# Mutating a minibinder against a tail fiber assembly protein

The target is a tail fiber assembly protein from Enterobacteriaceae.

Target sequence: MYAYSNGSFYPFSLIEAYQGTKTWPDNYIEVDEAVFTEFSRIPPAGKMRGTGYDGMPVWVDIPPLSHEELIAEAGREKQRRIDEANDFINGKQWPGKAAMGRLTEVEKMQYNLWLDYLDNIGAVDTQLAPNIIWPILSSDVFV

Starting binder sequence: MSRRDRERRARRRRYGELEQELHDALARVDPPPGVEPLSPAERSATIRLMIRLNIQINALQAAMQ

Co-folded model of the target and the binder:
């Protein structure tokens, strides 16, 4: 016989040890060996032990981020990448240099690679979260 | 990934590790026939470990709700 409380089993054969440390549960149900064997195993992937309305153990989902939350996080990541790219471009003064015809050939190449990167980020569909492949900027843009 | 996502994954991994440790400790305290039982000192240490694991598991279960 086992006491079940709040996702944990407490063997009655060990009750004196738990009472000696004042860790025996105040509120529990008694469960038999069959219930203990079924629900004391390693939880299935993505599950944890929970308690049904009758106090019995059940496997419950560990709550993941909702799809709505995953989309929102992807949207924040997308905007962060856009902001970082624009900060880099503006820190180089490339937009102003382009307008005045002051870009070197190397700067033109680098600016175009960063603009391609911004286009690729802009094309990310956040509805596909969490299965998003984020564009990367190759190390070649810094040489 | 965000800091919040890394923390959630770390908690889930830790939960799985603690459940494995508790499962193994239970098997040592109540071994199948033919397996050498723990000494009294080992049994006491294992029961103290199980008490600690239950507390940690309950805290993680609440945090993962």
């Amino acid at each position: 016989m086992y006491a079940y409380s709040n996702g944990s089993f407490y063997p009655f054969s060990l009750i004196e040890a738990y009472q000696g440390t004042k860790t025996w549960p105040d509120n529990y149900i008694e469960v038999d060996e069959a219930v203990f064997t079924e629900f004391s195993r390693i939880p299935p992937a993505g599950k944890m032990r929970g308690t049904g309305y009758d106090g019995m153990p059940v496997w419950v989902d560990i709550p993941p981020l909702s799809h709505e939350e995953l989309i929102a996080e992807a949207g924040r990541e997308k905007q962060r990448r856009i902001d970082e790219a624009n900060d880099f471009i503006n820190g180089k003064q490339w937009p102003g240099k382009a307008a005045m015809g002051r870009l070197t050939e190397v700067e033109k190449m680098q600016y175009n690679l960063w603009l391609d990167y911004l286009d690729n980020i802009g094309a990310v569909d956040t509805q596909l979260a969490p299965n998003i492949i984020w564009p990367i900027l190759s190390s070649d843009v810094f040489v | 990934m965000s800091r919040r996502d890394r923390e959630r994954r770390a908690r889930r991994r830790r939960y799985g590790e603690l459940e494995q440790e508790l499962h193994d400790a239970l098997a040592r305290v109540d071994p199948p026939p033919g397996v050498e039982p723990l000494s009294p000192a080992e049994r006491s240490a294992t029961i103290r470990l199980m008490i600690r694991l239950n507390i940690q598991i309950n805290a993680l279960q609440a945090a993962m709700q």

Every structure and binding outcome here comes from computation rather than experiment.

## Trial 1: Gln61Tyr

The Gln61Tyr mutation boosts predicted affinity for the target. Gln61, on the binder's second helix, rests against target Gly7 and Met48. Tyrosine instead lies against target Asn6, Gly7 and Gly50 and hydrogen-bonds to Thr51, including its backbone. Glycines leave the main chain exposed, which probably suits a flat ring with a polar tip. Nearby, binder Tyr15 gains a hydrogen bond to the target's Gly7 backbone. Gln61Tyr is carried forward.

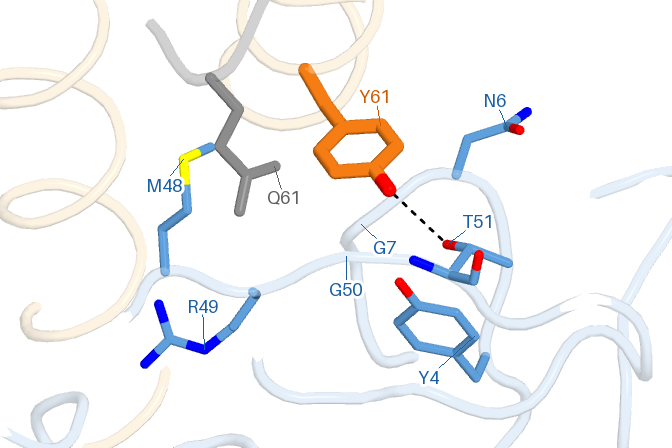
Gln61Tyr, with the old side chain gray, the new one orange, and target residues including Asn6, Gly7, Gly50 and Thr51 blue. Dashes in these pictures mark polar contacts in a single prediction; the text follows the consensus of the predictions, so the two can differ.

## Trial 2: Val29Ser+Asn54Thr

For Val29Ser+Asn54Thr, the prediction is greatly reduced binding. Val29, on the binder's first helix, touches target Leu14. Asn54, on the second, hydrogen-bonds to target Ser8, Tyr18 and the Phe9 backbone. The variant cannot be placed reliably on the target. Losing either the nonpolar contact or the polar network could be responsible, and neither mutation is kept.

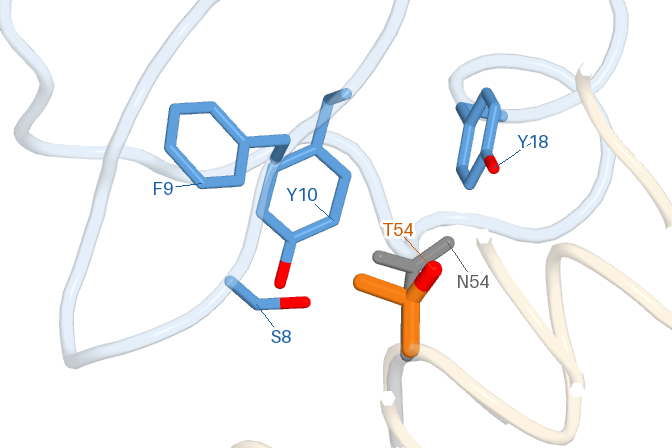
Asn54Thr, overlaid on the earlier pose, with target Ser8, Phe9, Tyr10 and Tyr18.

## Trial 3: Leu22Val

The binder receives Leu22Val, and the modelled outcome is a decline in binding. Leu22, on the first helix, only grazes target Ser8 and Phe9, and the shorter valine makes no lasting contact. So small a loss hardly explains the result, though valine's lower preference for helices may contribute. Leucine stays.

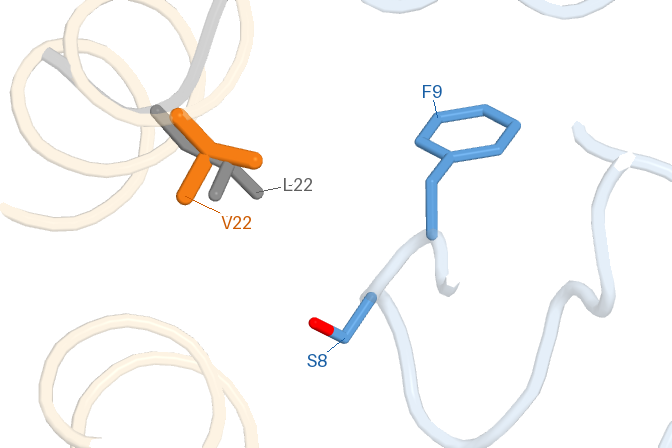
Leu22Val beside target Ser8 and Phe9.

## Trial 4: Met50Tyr

Computed against the best design so far, Met50Tyr is strongly negative for binding. Met50, on the second helix, fits against target Pro11 and Leu14, whereas the tyrosine variant has no dependable bound structure. A bulky, rigid ring may not fit where flexible methionine does. Methionine is retained.

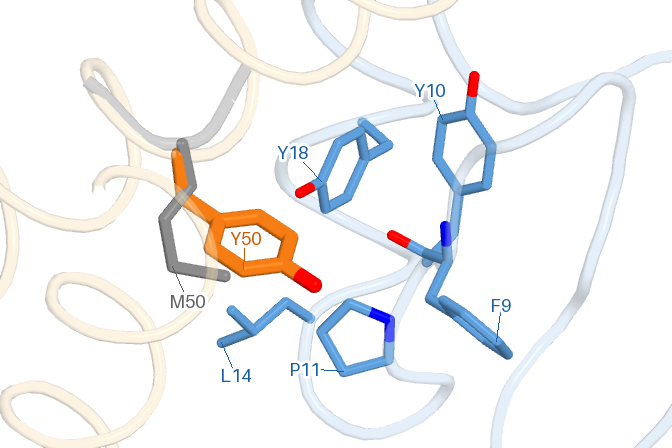
Met50Tyr, overlaid on the earlier pose, near target Pro11, Leu14 and Tyr18.

## Trial 5: Tyr61Arg

The Tyr61Arg mutation compromises predicted affinity. Arginine hydrogen-bonds to target Ser8 and the backbones of Asn6 and Gly7, but gives up Thr51 and brings its positive charge close to target Arg49. Repulsion and the missing ring plausibly outweigh the new bonds, even with a salt bridge appearing between binder Asp5 and target Arg76. The binder keeps Tyr61.

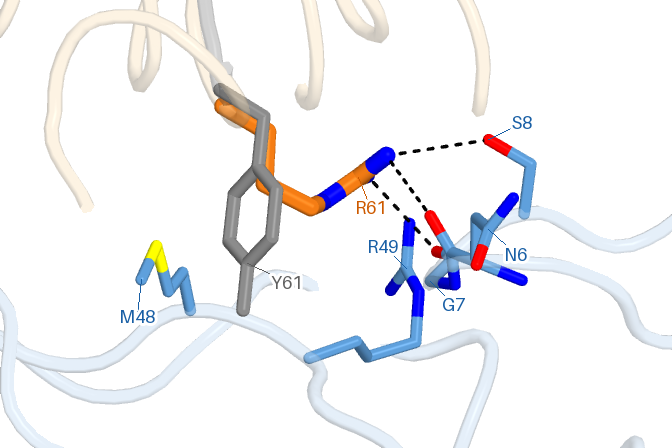
Tyr61Arg, with the old binder overlaid on the new pose, near target Asn6, Gly7, Ser8 and Arg49.

## Trial 6: Leu22Val+Asn54His

Next is Leu22Val+Asn54His, predicted to reduce binding sharply. No trustworthy complex emerges. Leu22Val alone costs less, which suggests that histidine adds damage, perhaps because its ring cannot reproduce asparagine's hydrogen bonds to target Ser8, Phe9 and Tyr18. Both mutations are dropped.

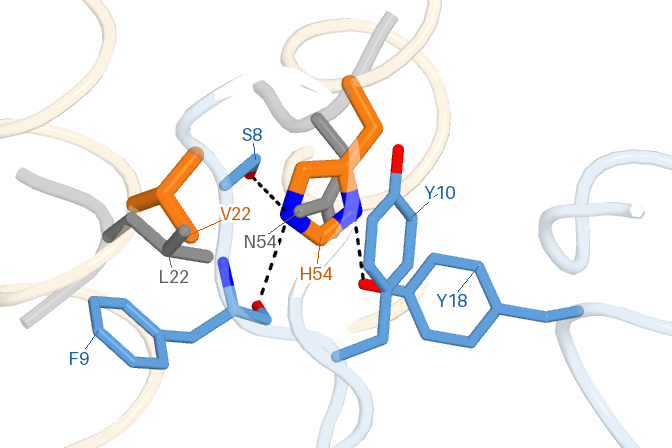
Leu22Val+Asn54His with target Ser8, Phe9, Tyr10 and Tyr18.

## Trial 7: Tyr15Ile+Ile57Leu

With Tyr15Ile+Ile57Leu, the expected outcome is a steep decline in binding. On the first helix, Tyr15 leans on target Arg49 and hydrogen-bonds to the Gly7 backbone; isoleucine has no hydroxyl and holds neither contact. On the second, Ile57 sits against target Ser8, which leucine only brushes. Binder Asn54 also loses its bond to that serine. The blame cannot be divided between the mutations, and neither is kept.

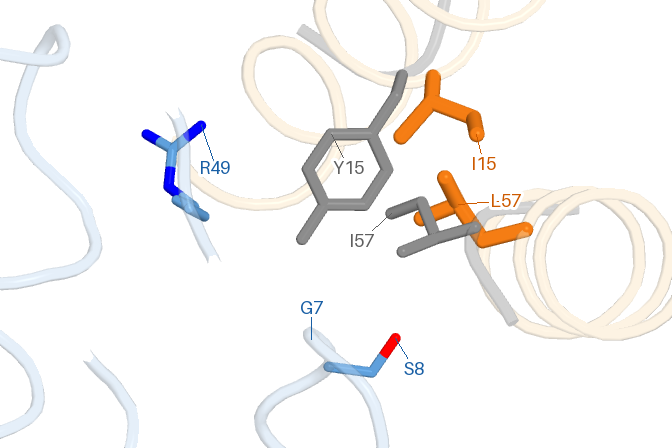
Tyr15Ile+Ile57Leu with target Gly7, Ser8 and Arg49.

## Trial 8: Asn54Thr+Tyr61Ser

Relative to the best design so far, Asn54Thr+Tyr61Ser is computed to be strongly negative for binding. The model finds no convincing placement. Both replacements are shorter, so position 54 may fall short of target Ser8 and Tyr18, and position 61 of target Thr51. The pair is set aside.

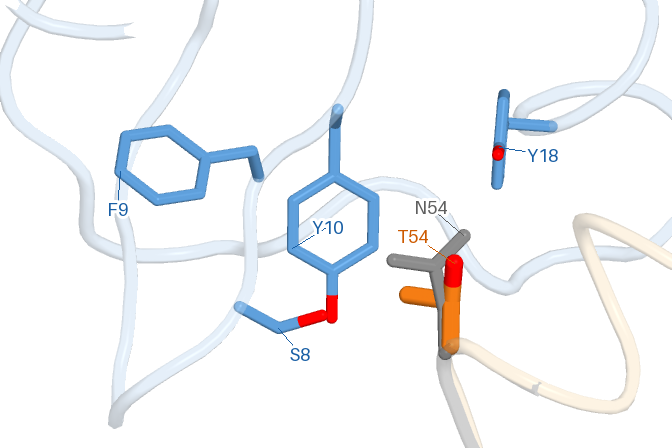
Asn54Thr, laid onto the earlier pose, among target Ser8, Phe9, Tyr10 and Tyr18.

## Trial 9: Tyr61Asn

The Tyr61Asn mutation severely compromises predicted affinity, leaving the bound arrangement uncertain. Asparagine can form hydrogen bonds, but probably cannot cover target Gly7 and Gly50 while reaching Thr51. The longer glutamine and arginine trail tyrosine by less, which also points to a need for reach. Tyrosine stays.

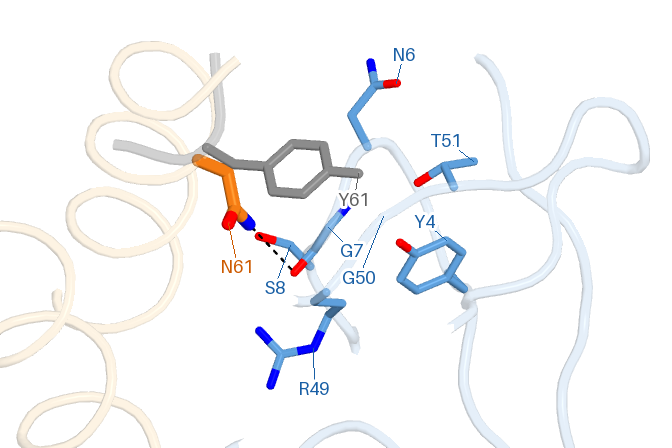
Tyr61Asn near target Asn6, Gly7, Gly50 and Thr51.

## Trial 10: Asn54Met

For Asn54Met, the predicted call is much weaker binding, with no reliable complex to inspect. This trial isolates binder position 54. Asparagine's amide both donates and accepts hydrogen bonds while nestling against target Tyr10 and Tyr18. Methionine offers mainly nonpolar surface, so it probably leaves the target's polar groups without partners. Asparagine is retained.

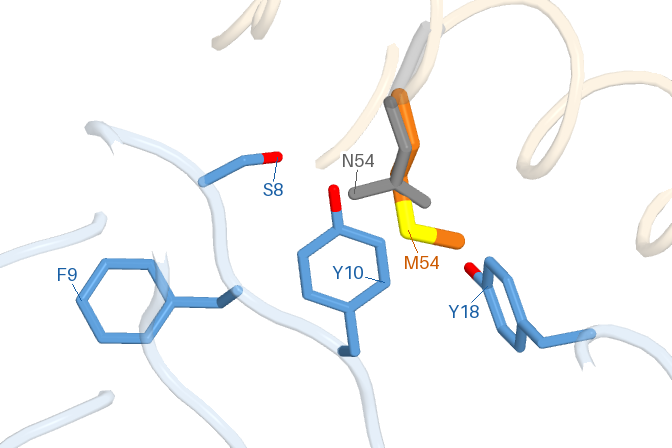
Asn54Met, overlaid on the earlier pose, with target Ser8, Phe9, Tyr10 and Tyr18.

## Trial 11: Leu26Phe

The binder receives Leu26Phe, and the modelled outcome is an improvement in binding. Leu26, on the first helix, contacts target Tyr2, Pro11 and Phe36. Phenylalanine keeps these neighbours and also reaches target Leu14. The larger ring likely fills this hydrophobic, partly aromatic patch more completely. Leu26Phe joins Gln61Tyr in the best design so far.

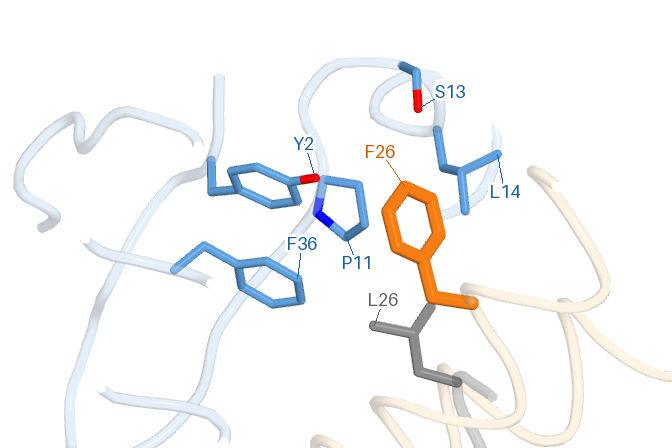
Leu26Phe among target Tyr2, Pro11, Leu14 and Phe36.

## Trial 12: Tyr15Ser+His23Ser

Computed against that updated design, Tyr15Ser+His23Ser is strongly negative for binding. Binder Tyr15 engages target Gly7 and Arg49 through packing and hydrogen bonds, while His23, further along the first helix, meets target Phe36 and Ser40. The variant cannot be positioned with confidence. Small serines presumably leave gaps where the rings sit, though their separate costs are unknown. Neither is kept.

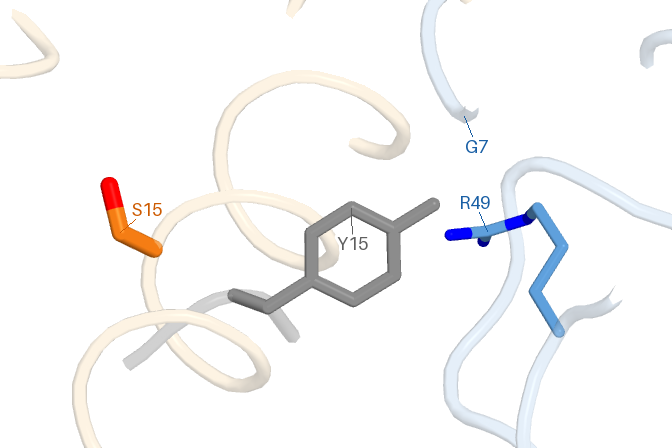
Tyr15Ser, overlaid on the earlier pose, with target Gly7 and Arg49.

## Trial 13: Arg12Phe+Met50Ile

The Arg12Phe+Met50Ile pair leaves predicted affinity about the same. On the first helix, phenylalanine preserves arginine's contacts with target Met48 and Ile62 and adds Pro63. Binder Ile50 keeps target Leu14 but trades Pro11 for Tyr18. Both sites seem to accept these nonpolar replacements, although opposing effects could be cancelling. The pair is not carried forward.

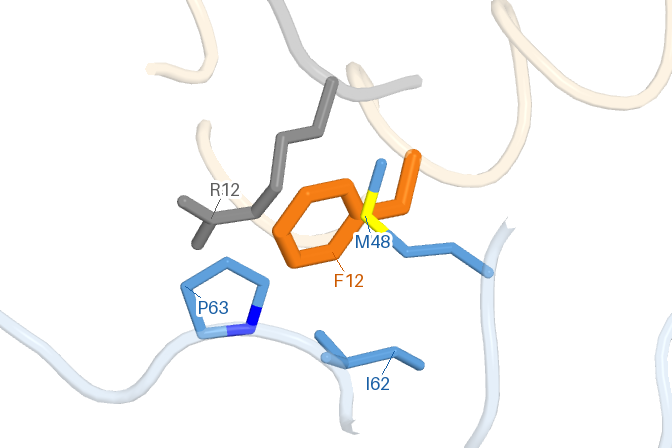
Arg12Phe with target Met48, Ile62 and Pro63.

## Trial 14: Arg8Gly

Next is Arg8Gly, predicted to make essentially no difference to binding. Arg8, early in the first helix, forms a salt bridge with target Glu69, while glycine has no persistent contact. Salt bridges exposed to water often contribute little, which may be the case here. Arginine stays.

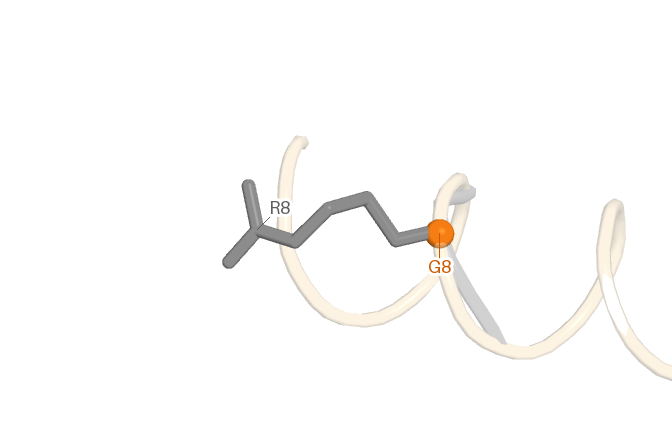
Arg8Gly, with the old binder overlaid on the new pose and no target residue close enough to draw.

## Trial 15: Glu19Thr+His23Phe

With Glu19Thr+His23Phe, the expected outcome is improved binding. Both positions lie on the first helix. Threonine keeps glutamate's contact with target Arg49 and adds Ser40. Phenylalanine keeps histidine's contacts with target Phe36 and Ser40 and adds Thr37. Binder Gln20 also settles against target Arg41 and Ile42, and binder Leu22 against target Phe9, although binder Tyr15 loses its hydrogen bond to target Arg49. Broader packing may explain the gain, but neither mutation can be credited alone. Both are carried forward.

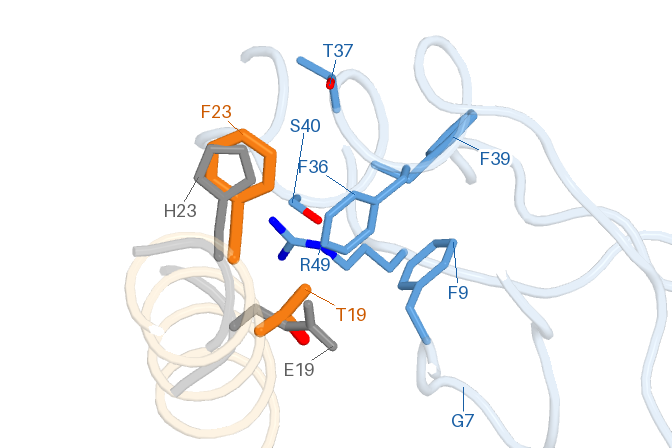
Glu19Thr+His23Phe near target Phe36, Thr37, Ser40 and Arg49.

## Trial 16: Asp5Ser

Against the best design so far, Asp5Ser is computed to be roughly flat for binding. Asp5, near the start of the first helix, touches target Glu69, bringing negative charges together. Serine keeps the contact and replaces that repulsion with a hydrogen bond. The contacts do not explain why this brings no gain, and aspartate stays.

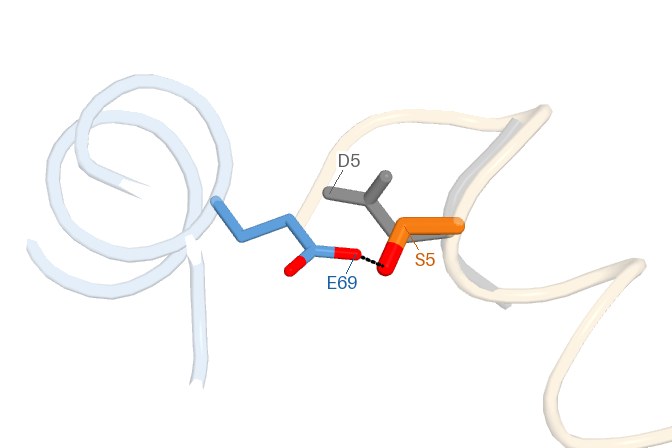
Asp5Ser beside target Glu69.

## The final design

The best design overall carries Glu19Thr+His23Phe+Leu26Phe+Gln61Tyr. It is predicted to bind far better than the starting binder, and its interface is modelled with confidence.

Final binder sequence: MSRRDRERRARRRRYGELTQELFDAFARVDPPPGVEPLSPAERSATIRLMIRLNIQINALYAAMQ

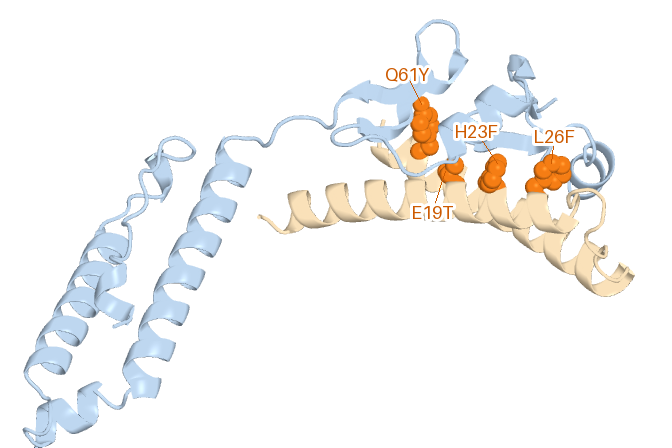
The final complex, with the target pale blue, the binder pale orange and the side chains that differ from the start as orange spheres.

## What this target wants from a binder

On the binder's second helix, the predictions favor well-placed hydrogen bonds: asparagine at 54 for target Ser8, Phe9 and Tyr18, and tyrosine at 61 to cover target Gly7 and reach Thr51. Position 50 suits methionine, and possibly isoleucine, against target Leu14.

On the first helix, they favor broad packing: phenylalanine at 26 for the hydrophobic patch around target Pro11 and Phe36, phenylalanine at 23 together with threonine at 19 near target Ser40, and leucine at 22. Binder Tyr15 looks worth keeping, though it is only ever changed alongside another residue.

The predictions argue against replacing binder Asn54, putting a short or positively charged side chain at 61, or placing tyrosine at 50 or valine at 22. The charges at binder positions 5 and 8 appear to matter little.